# Side-chain replacements in a minibinder against bacterial dUTPase

A phenylalanine on a helix is the only aromatic residue at this site on bacterial deoxyuridine 5'-triphosphate nucleotidohydrolase (dUTPase). Strands and loops supply most of the remaining surface, which faces an 89-residue helical minibinder. All structures and binding outcomes here are computed predictions, and none comes from an assay.

Target sequence: MHTPENRPALTPGLTLVRLPHGEGLDLPAYETAGAAGMDLRAALPADEPMTIRPGERALVPTGFIFEIPAGHEGQIRPRSGLAFKHGITCLNTPGTVDSDYRGEVKVLLVNLGAEDFAVERGMRIAQMVIAPVTRLAIREAGGATTTARGAGGFGSTGTK

Starting binder sequence: MSEKEKVEKQIIAVQAMLAFRDNPEFVKKLAKIVVKSAEKNRRLFPAVFSDEEELREFKEKVKELSAEELVEYLERKLAELEERLARLS

A model of the two together, with the target as the first chain:
């Protein structure tokens, strides 16, 4: 019998905790079967858009805590559409969301465009990508071991 | 706006472009948008460029440098701005 009884254990899940100001927002989700990331939406009050003037920045709440499984990290990435159409980008903060972080995920937007930009509740402002990480035991040594490459990362040969 | 505030905003703008450094072609596209925005909106102009000469120079760099070279140029610009901010503290 070649039934798939040896299916792998449950795939690690991503648990999201909705905060009160996130009530009514769609849960972040992958939009296509091949999507690497999921959209983050602005969890602002419905009648209080956040205006970001040219050259200014704003920290935008997403309304969710991401309980990222051990061995993974969250990576916040900008949406190319906002950047091309409006000059709205993300700063690299937080660039990495650690698996033990239990605060709200927030997105720091910067307006590099020529005009004011209004962030409205529910607007897709960034993407979250969940990626595996390698964590190694750290130890100190009294000196480096020797390799064939040694310390010569660049050619240190003479010229001619 | 004070000199310190201008430098701080310039640092933010360069950092925001460099947030995409893993994709230098995208950095170059953003740099073109920044130039266009600065030419169109004088509020953005003081936040990104100290004067018209700086804008002109940057516009030329965006045209002439490869995407990878532009990332390197922006990294050097960031270091220069951070040093300048330290002197203003």

Each design is compared with the parent sequence, the best one so far.

## Lys40 to Leu

The Lys40 to Leu change is predicted to hurt binding badly. Lys40, on binder helix 2, lies against target Ala114 and forms a salt bridge with Glu115. Leucine cannot pair with that charge, which may explain why the design has no reliable placement.

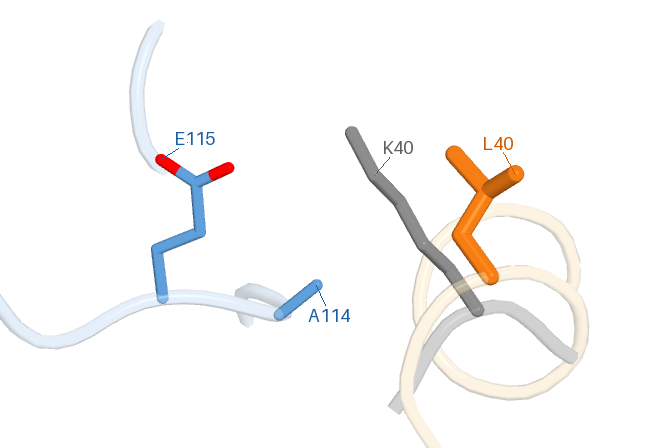
Lys40 to Leu, overlaid on the parent pose near target Ala114 and Glu115, with the old side chain gray, the new one orange and target residues blue. In every panel, a dashed line is a polar contact in that particular model; the text counts only contacts that most of the models share.

## Ala19 to His, Val34 to Trp

What these replacements produce is much weaker predicted binding. Binder Ala19 grazes target Cys90, and Val34 rests on target Leu112. Either new ring could crowd the interface, but the modelled complex is too uncertain to tell.

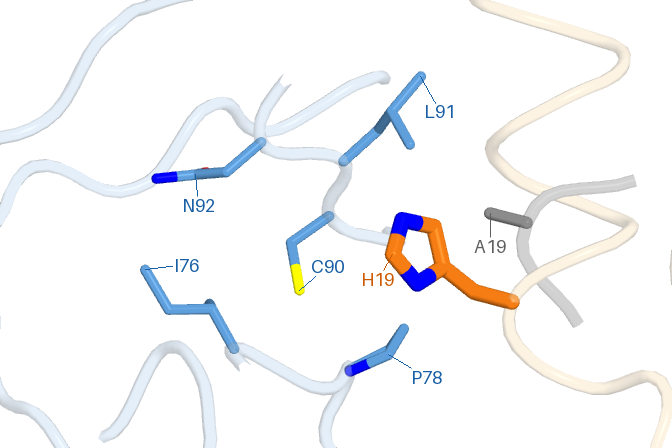
Ala19 to His near target Pro78, Cys90 and Leu91.

## Ala19 to Glu, Lys40 to Tyr

This pair seems to hurt greatly, leaving no dependable model of the complex. It puts a charge where the binder skims target Cys90 and removes the partner of target Glu115. Either could be responsible.

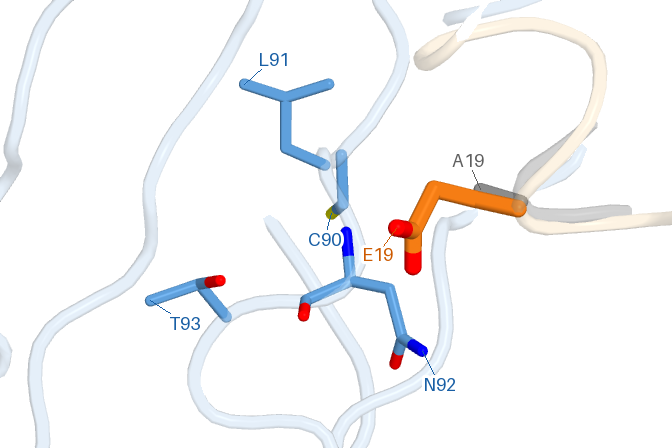
Ala19 to Glu, overlaid on the parent pose near target Cys90 through Thr93.

## Ala16 to Met

The Ala16 to Met change sharply hurts predicted binding. Ala16, on binder helix 1, sits against target Val110 and Leu112. With methionine the binder finds no settled position, probably because a long side chain does not fit.

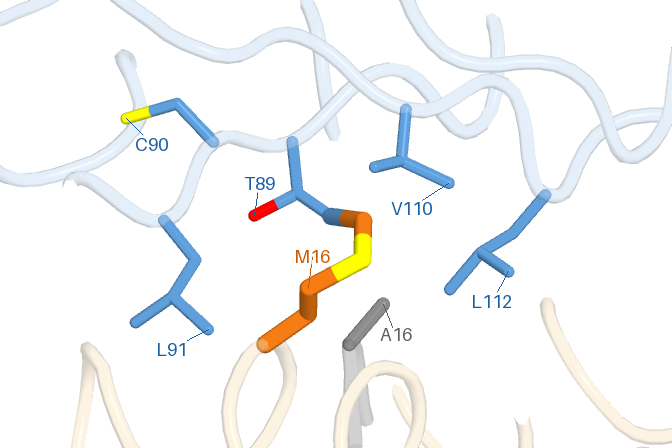
Ala16 to Met near target Thr89, Val110 and Leu112.

## Lys29 to Thr, Leu30 to Thr

These replacements yield weaker predicted binding. Binder Lys29 leans on target Phe84, while Leu30 brushes target Ala83 and Thr89. Threonines have less reach and suit helices less well, possible reasons why the placement becomes uncertain.

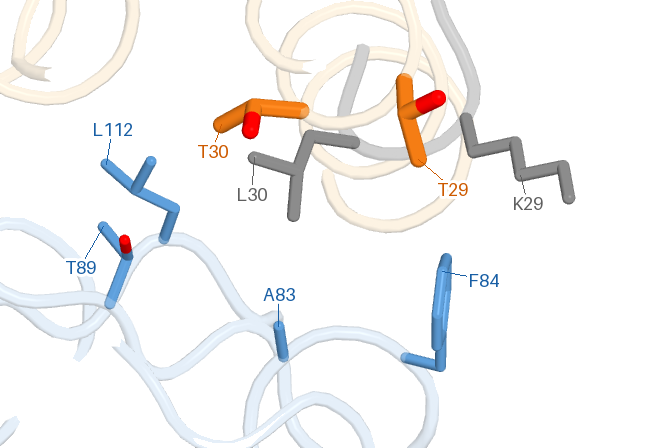
Lys29 to Thr and Leu30 to Thr near target Ala83, Phe84 and Thr89.

## Ala19 to Ser, Leu30 to Ser

This pair seems to do little to predicted binding. Ser19 hydrogen-bonds to target Thr89, and Ser30 grazes target Phe84. Binder Phe20 gains target Ser80 and Ala83, and binder Asp22 pairs with Arg77. Losses may offset this, as binder Lys9 and Ala16 part from target Glu56 and Val110, respectively.

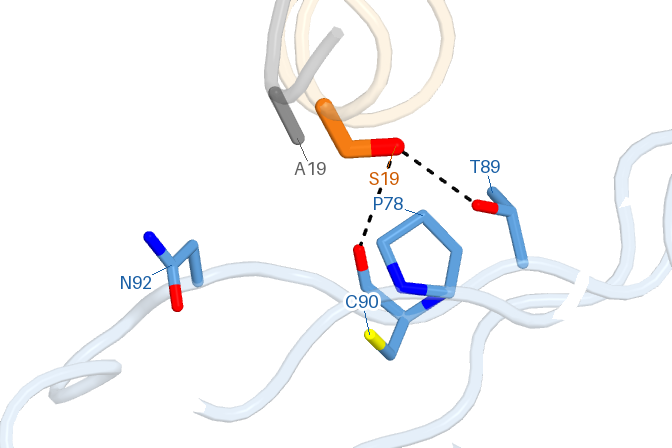
Ala19 to Ser near target Pro78, Thr89 and Cys90.

## Ala19 to Gly, Lys29 to Leu

The combined change is roughly neutral for modelled binding. Gly19 makes no lasting contact, and Leu29 meets target Phe84 as lysine does. Binder Phe20 again reaches target Ser80 and Ala83, without net benefit.

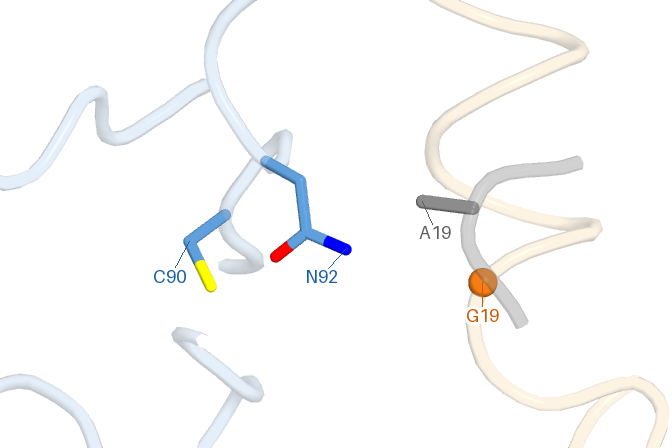
Ala19 to Gly near target Cys90 and Asn92.

## Ile12 to Val, Ala16 to Gly

What these replacements produce is much tighter predicted binding. Val12 keeps isoleucine's contacts with target Arg57 and Val110 and adds Leu91. Gly16 trades packing against target Val110 and Leu112 for a backbone hydrogen bond to Thr89. Binder Ala19 gains target Pro78 and Phe20 gains target Ser80 and Ala83, while Lys29 leaves target Phe84.

Smaller side chains may let helix 1 settle closer to the target's strands, though neither replacement can be credited alone. This design becomes the parent sequence.

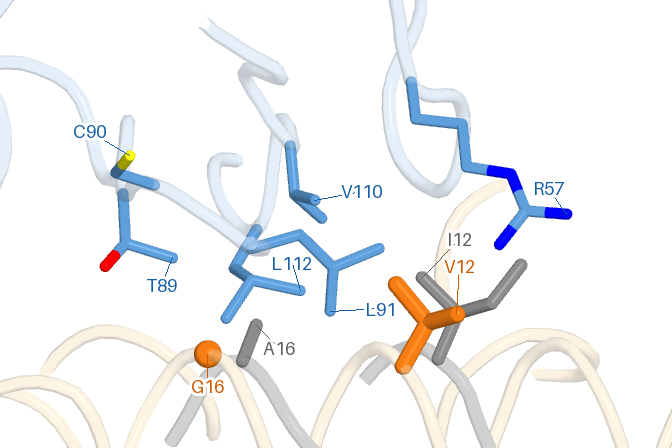
Ile12 to Val and Ala16 to Gly near target Arg57, Thr89, Leu91 and Val110.

## Lys9 to Met, Leu44 to Val

This pair seems to hurt predicted binding. Met9 gives up the salt bridge to target Glu56 and only skims Gly55. Val44 keeps target Pro54 but lacks leucine's contact with Leu112, and binder Ala19 loses target Thr93. Lost charge pairing and shorter reach may both matter.

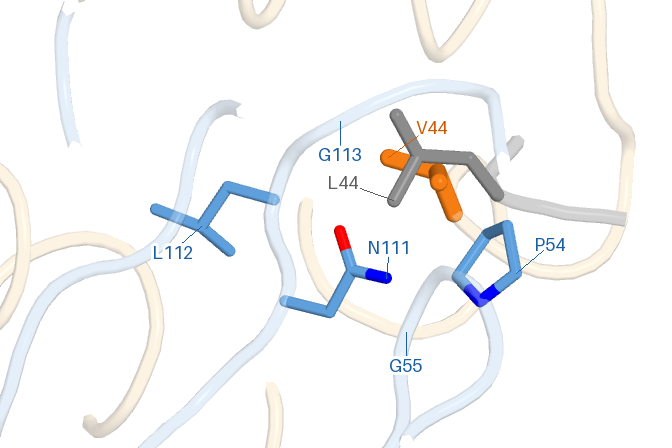
Leu44 to Val near target Pro54 and Leu112.

## Val12 to Glu

The Val12 to Glu change is predicted to hurt binding severely. Valine nestles among target Arg57, Leu91 and Val110, whereas glutamate gives no convincing complex. Burying a carboxylate against hydrophobic residues probably costs more than the arginine can repay.

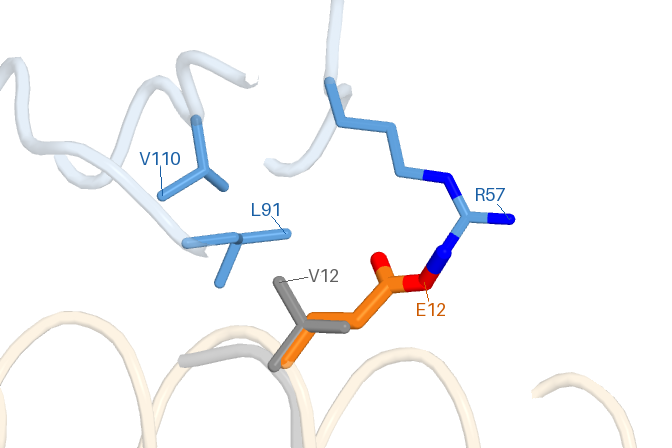
Val12 to Glu near target Arg57, Leu91 and Val110.

## Lys29 to Gly, Ile33 to Val

These replacements give tighter computed binding. Gly29 lightly meets target Phe84, which Lys29 no longer holds, and Val33 retains isoleucine's contact with that ring. Binder Leu30 gains target Thr89, while Phe26 loses target Ala83. Less bulk around the ring may let helix 2 seat better. Both replacements enter the parent sequence.

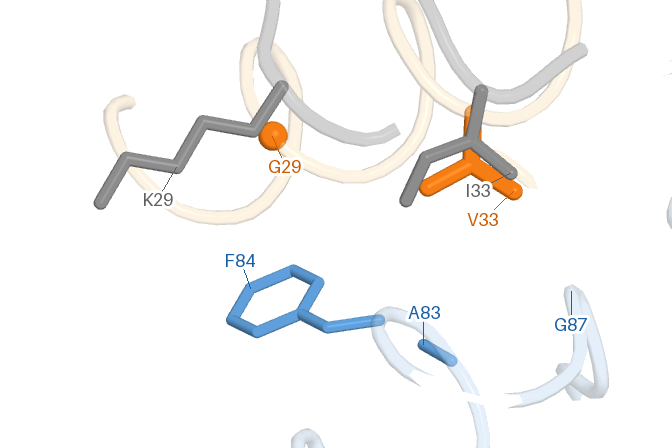
Lys29 to Gly and Ile33 to Val near target Ala83, Phe84 and Gly87.

## Arg21 to Leu, Val34 to Tyr

This pair seems to hurt greatly, and its predicted placement is unreliable. Binder Arg21 has no persistent contact, while Val34 rests on target Leu112. Crowding at 34 would fit the tryptophan result too, but neither design isolates it.

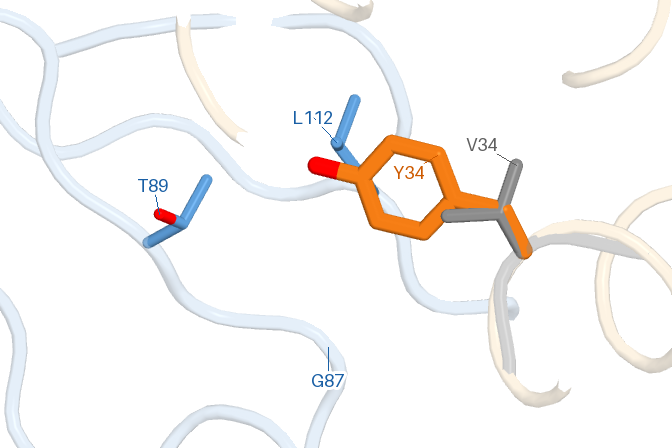
Val34 to Tyr, overlaid on the parent pose near target Gly87, Thr89 and Leu112.

## Ala19 to Lys, Leu44 to Met

The combined change strongly hurts modelled binding. Binder Ala19 fits against target Pro78, and Leu44 against target Pro54 and Leu112. No trustworthy arrangement remains. Lysine may be too large at 19, although methionine could contribute.

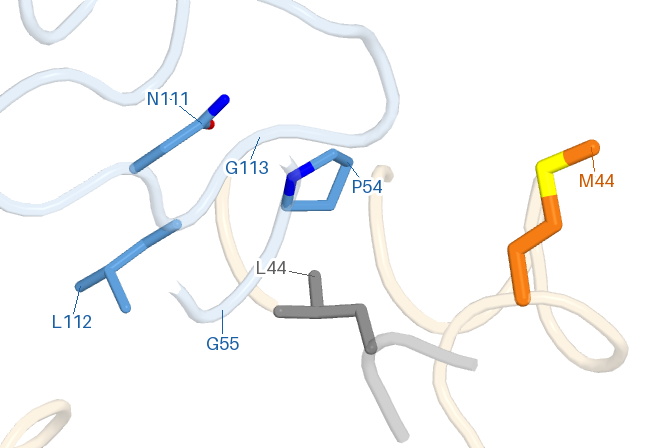
Leu44 to Met, overlaid on the parent pose near target Pro54 and Leu112.

## Leu30 to Ile

What Leu30 to Ile produces is essentially unaltered predicted binding. Isoleucine keeps target Ala83 and Gly87 but loses Thr89. Binder Arg43 gains target Pro54 and a salt bridge with Asp116, perhaps in compensation. The parent sequence keeps leucine.

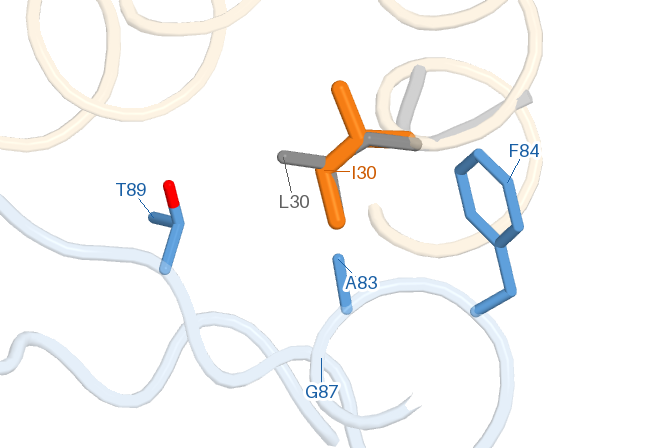
Leu30 to Ile near target Ala83, Gly87 and Thr89.

## Leu30 to Glu

The Leu30 to Glu change seems to hurt badly in the prediction. Leucine covers target Ala83, Gly87 and Thr89, none of which offers a positive charge. An unpaired, partly buried carboxylate may explain why no clear binding position emerges.

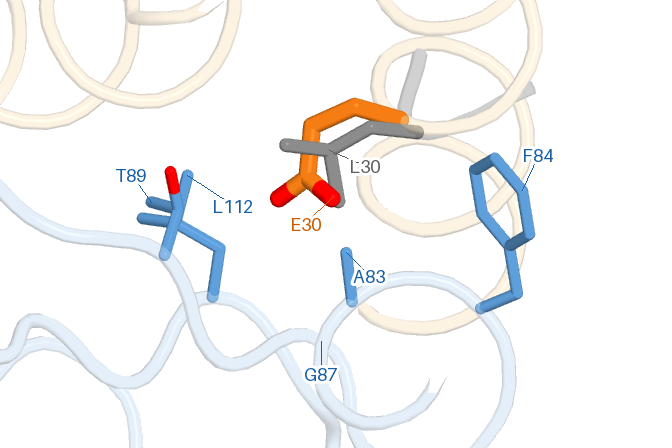
Leu30 to Glu, overlaid on the parent pose near target Ala83, Gly87 and Thr89.

## Ala13 to Phe, Lys40 to Gln

This change is expected to hurt binding greatly. Binder Ala13 just reaches target Leu112, and Lys40 contacts target Ala114, now without its salt bridge. Phenylalanine may push helix 1 away, but the uncertain complex cannot separate the two effects.

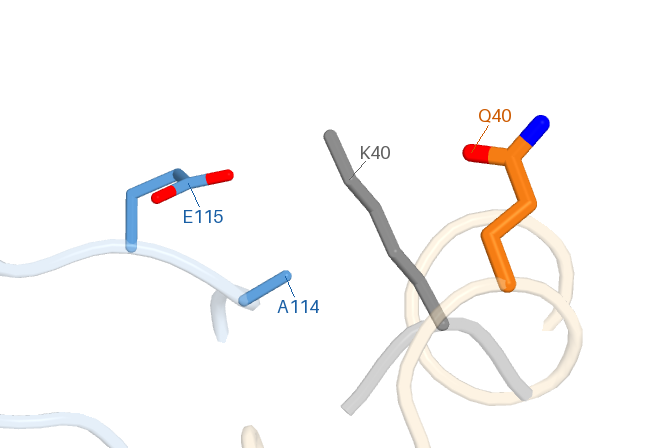
Lys40 to Gln, overlaid on the parent pose near target Ala114 and Glu115.

## Phe26 to Asp

What Phe26 to Asp produces is tighter predicted binding. Phenylalanine touches target Ser80 and Phe84, while aspartate keeps only Phe84, so the contacts do not explain the gain. The replacement is kept.

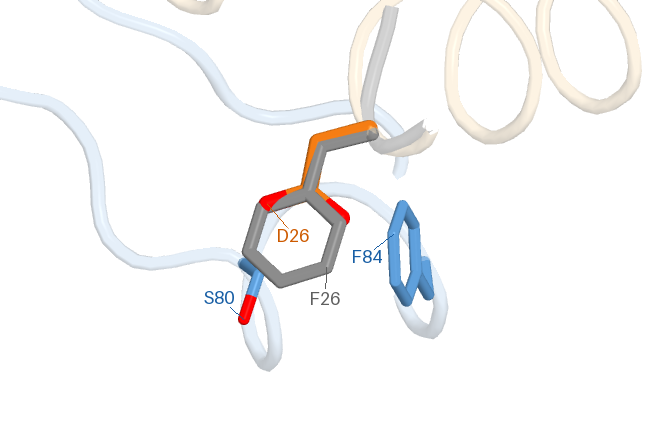
Phe26 to Asp near target Ser80 and Phe84.

## The resulting binder

The best design carries Ile12 to Val, Ala16 to Gly, Phe26 to Asp, Lys29 to Gly and Ile33 to Val. It is predicted to bind far better than the start, with a confidently modelled interface.

Final sequence: MSEKEKVEKQIVAVQGMLAFRDNPEDVKGLAKVVVKSAEKNRRLFPAVFSDEEELREFKEKVKELSAEELVEYLERKLAELEERLARLS

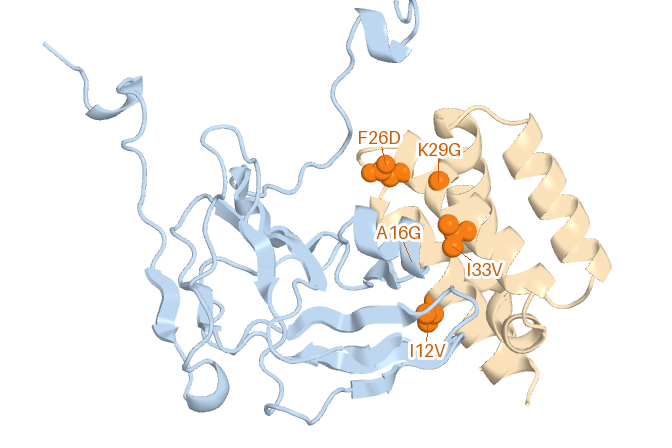
The final complex, with the target pale blue, the binder pale orange and side chains that differ from the start as orange spheres.

## What this target wants

On binder helix 1, the predictions favor compact residues: hydrophobic Val12 against target Arg57, Leu91 and Val110, Gly16 with its backbone bonded to target Thr89, and a small residue at 19 beside target Pro78. Binder Phe20 covers target Pro78, Arg79, Ser80 and Ala83, while binder Lys9 and Asp22 pair with Glu56 and Arg77.

On helix 2, they favor Asp26, Gly29 and Val33 around target Phe84, leucine or isoleucine at 30, and Val34 against target Leu112. Further along, binder Ser37 and Asn41 hydrogen-bond to the backbone of target Ala114, and binder Leu44 spans Pro54 and Leu112.

The clearest things to avoid are glutamate at binder positions 12 or 30 and a long side chain at 16. Every design replacing Lys40 also has much weaker predicted binding. Bulk at 13, 19 or 34 looks unfavorable too, though that evidence comes only from paired replacements.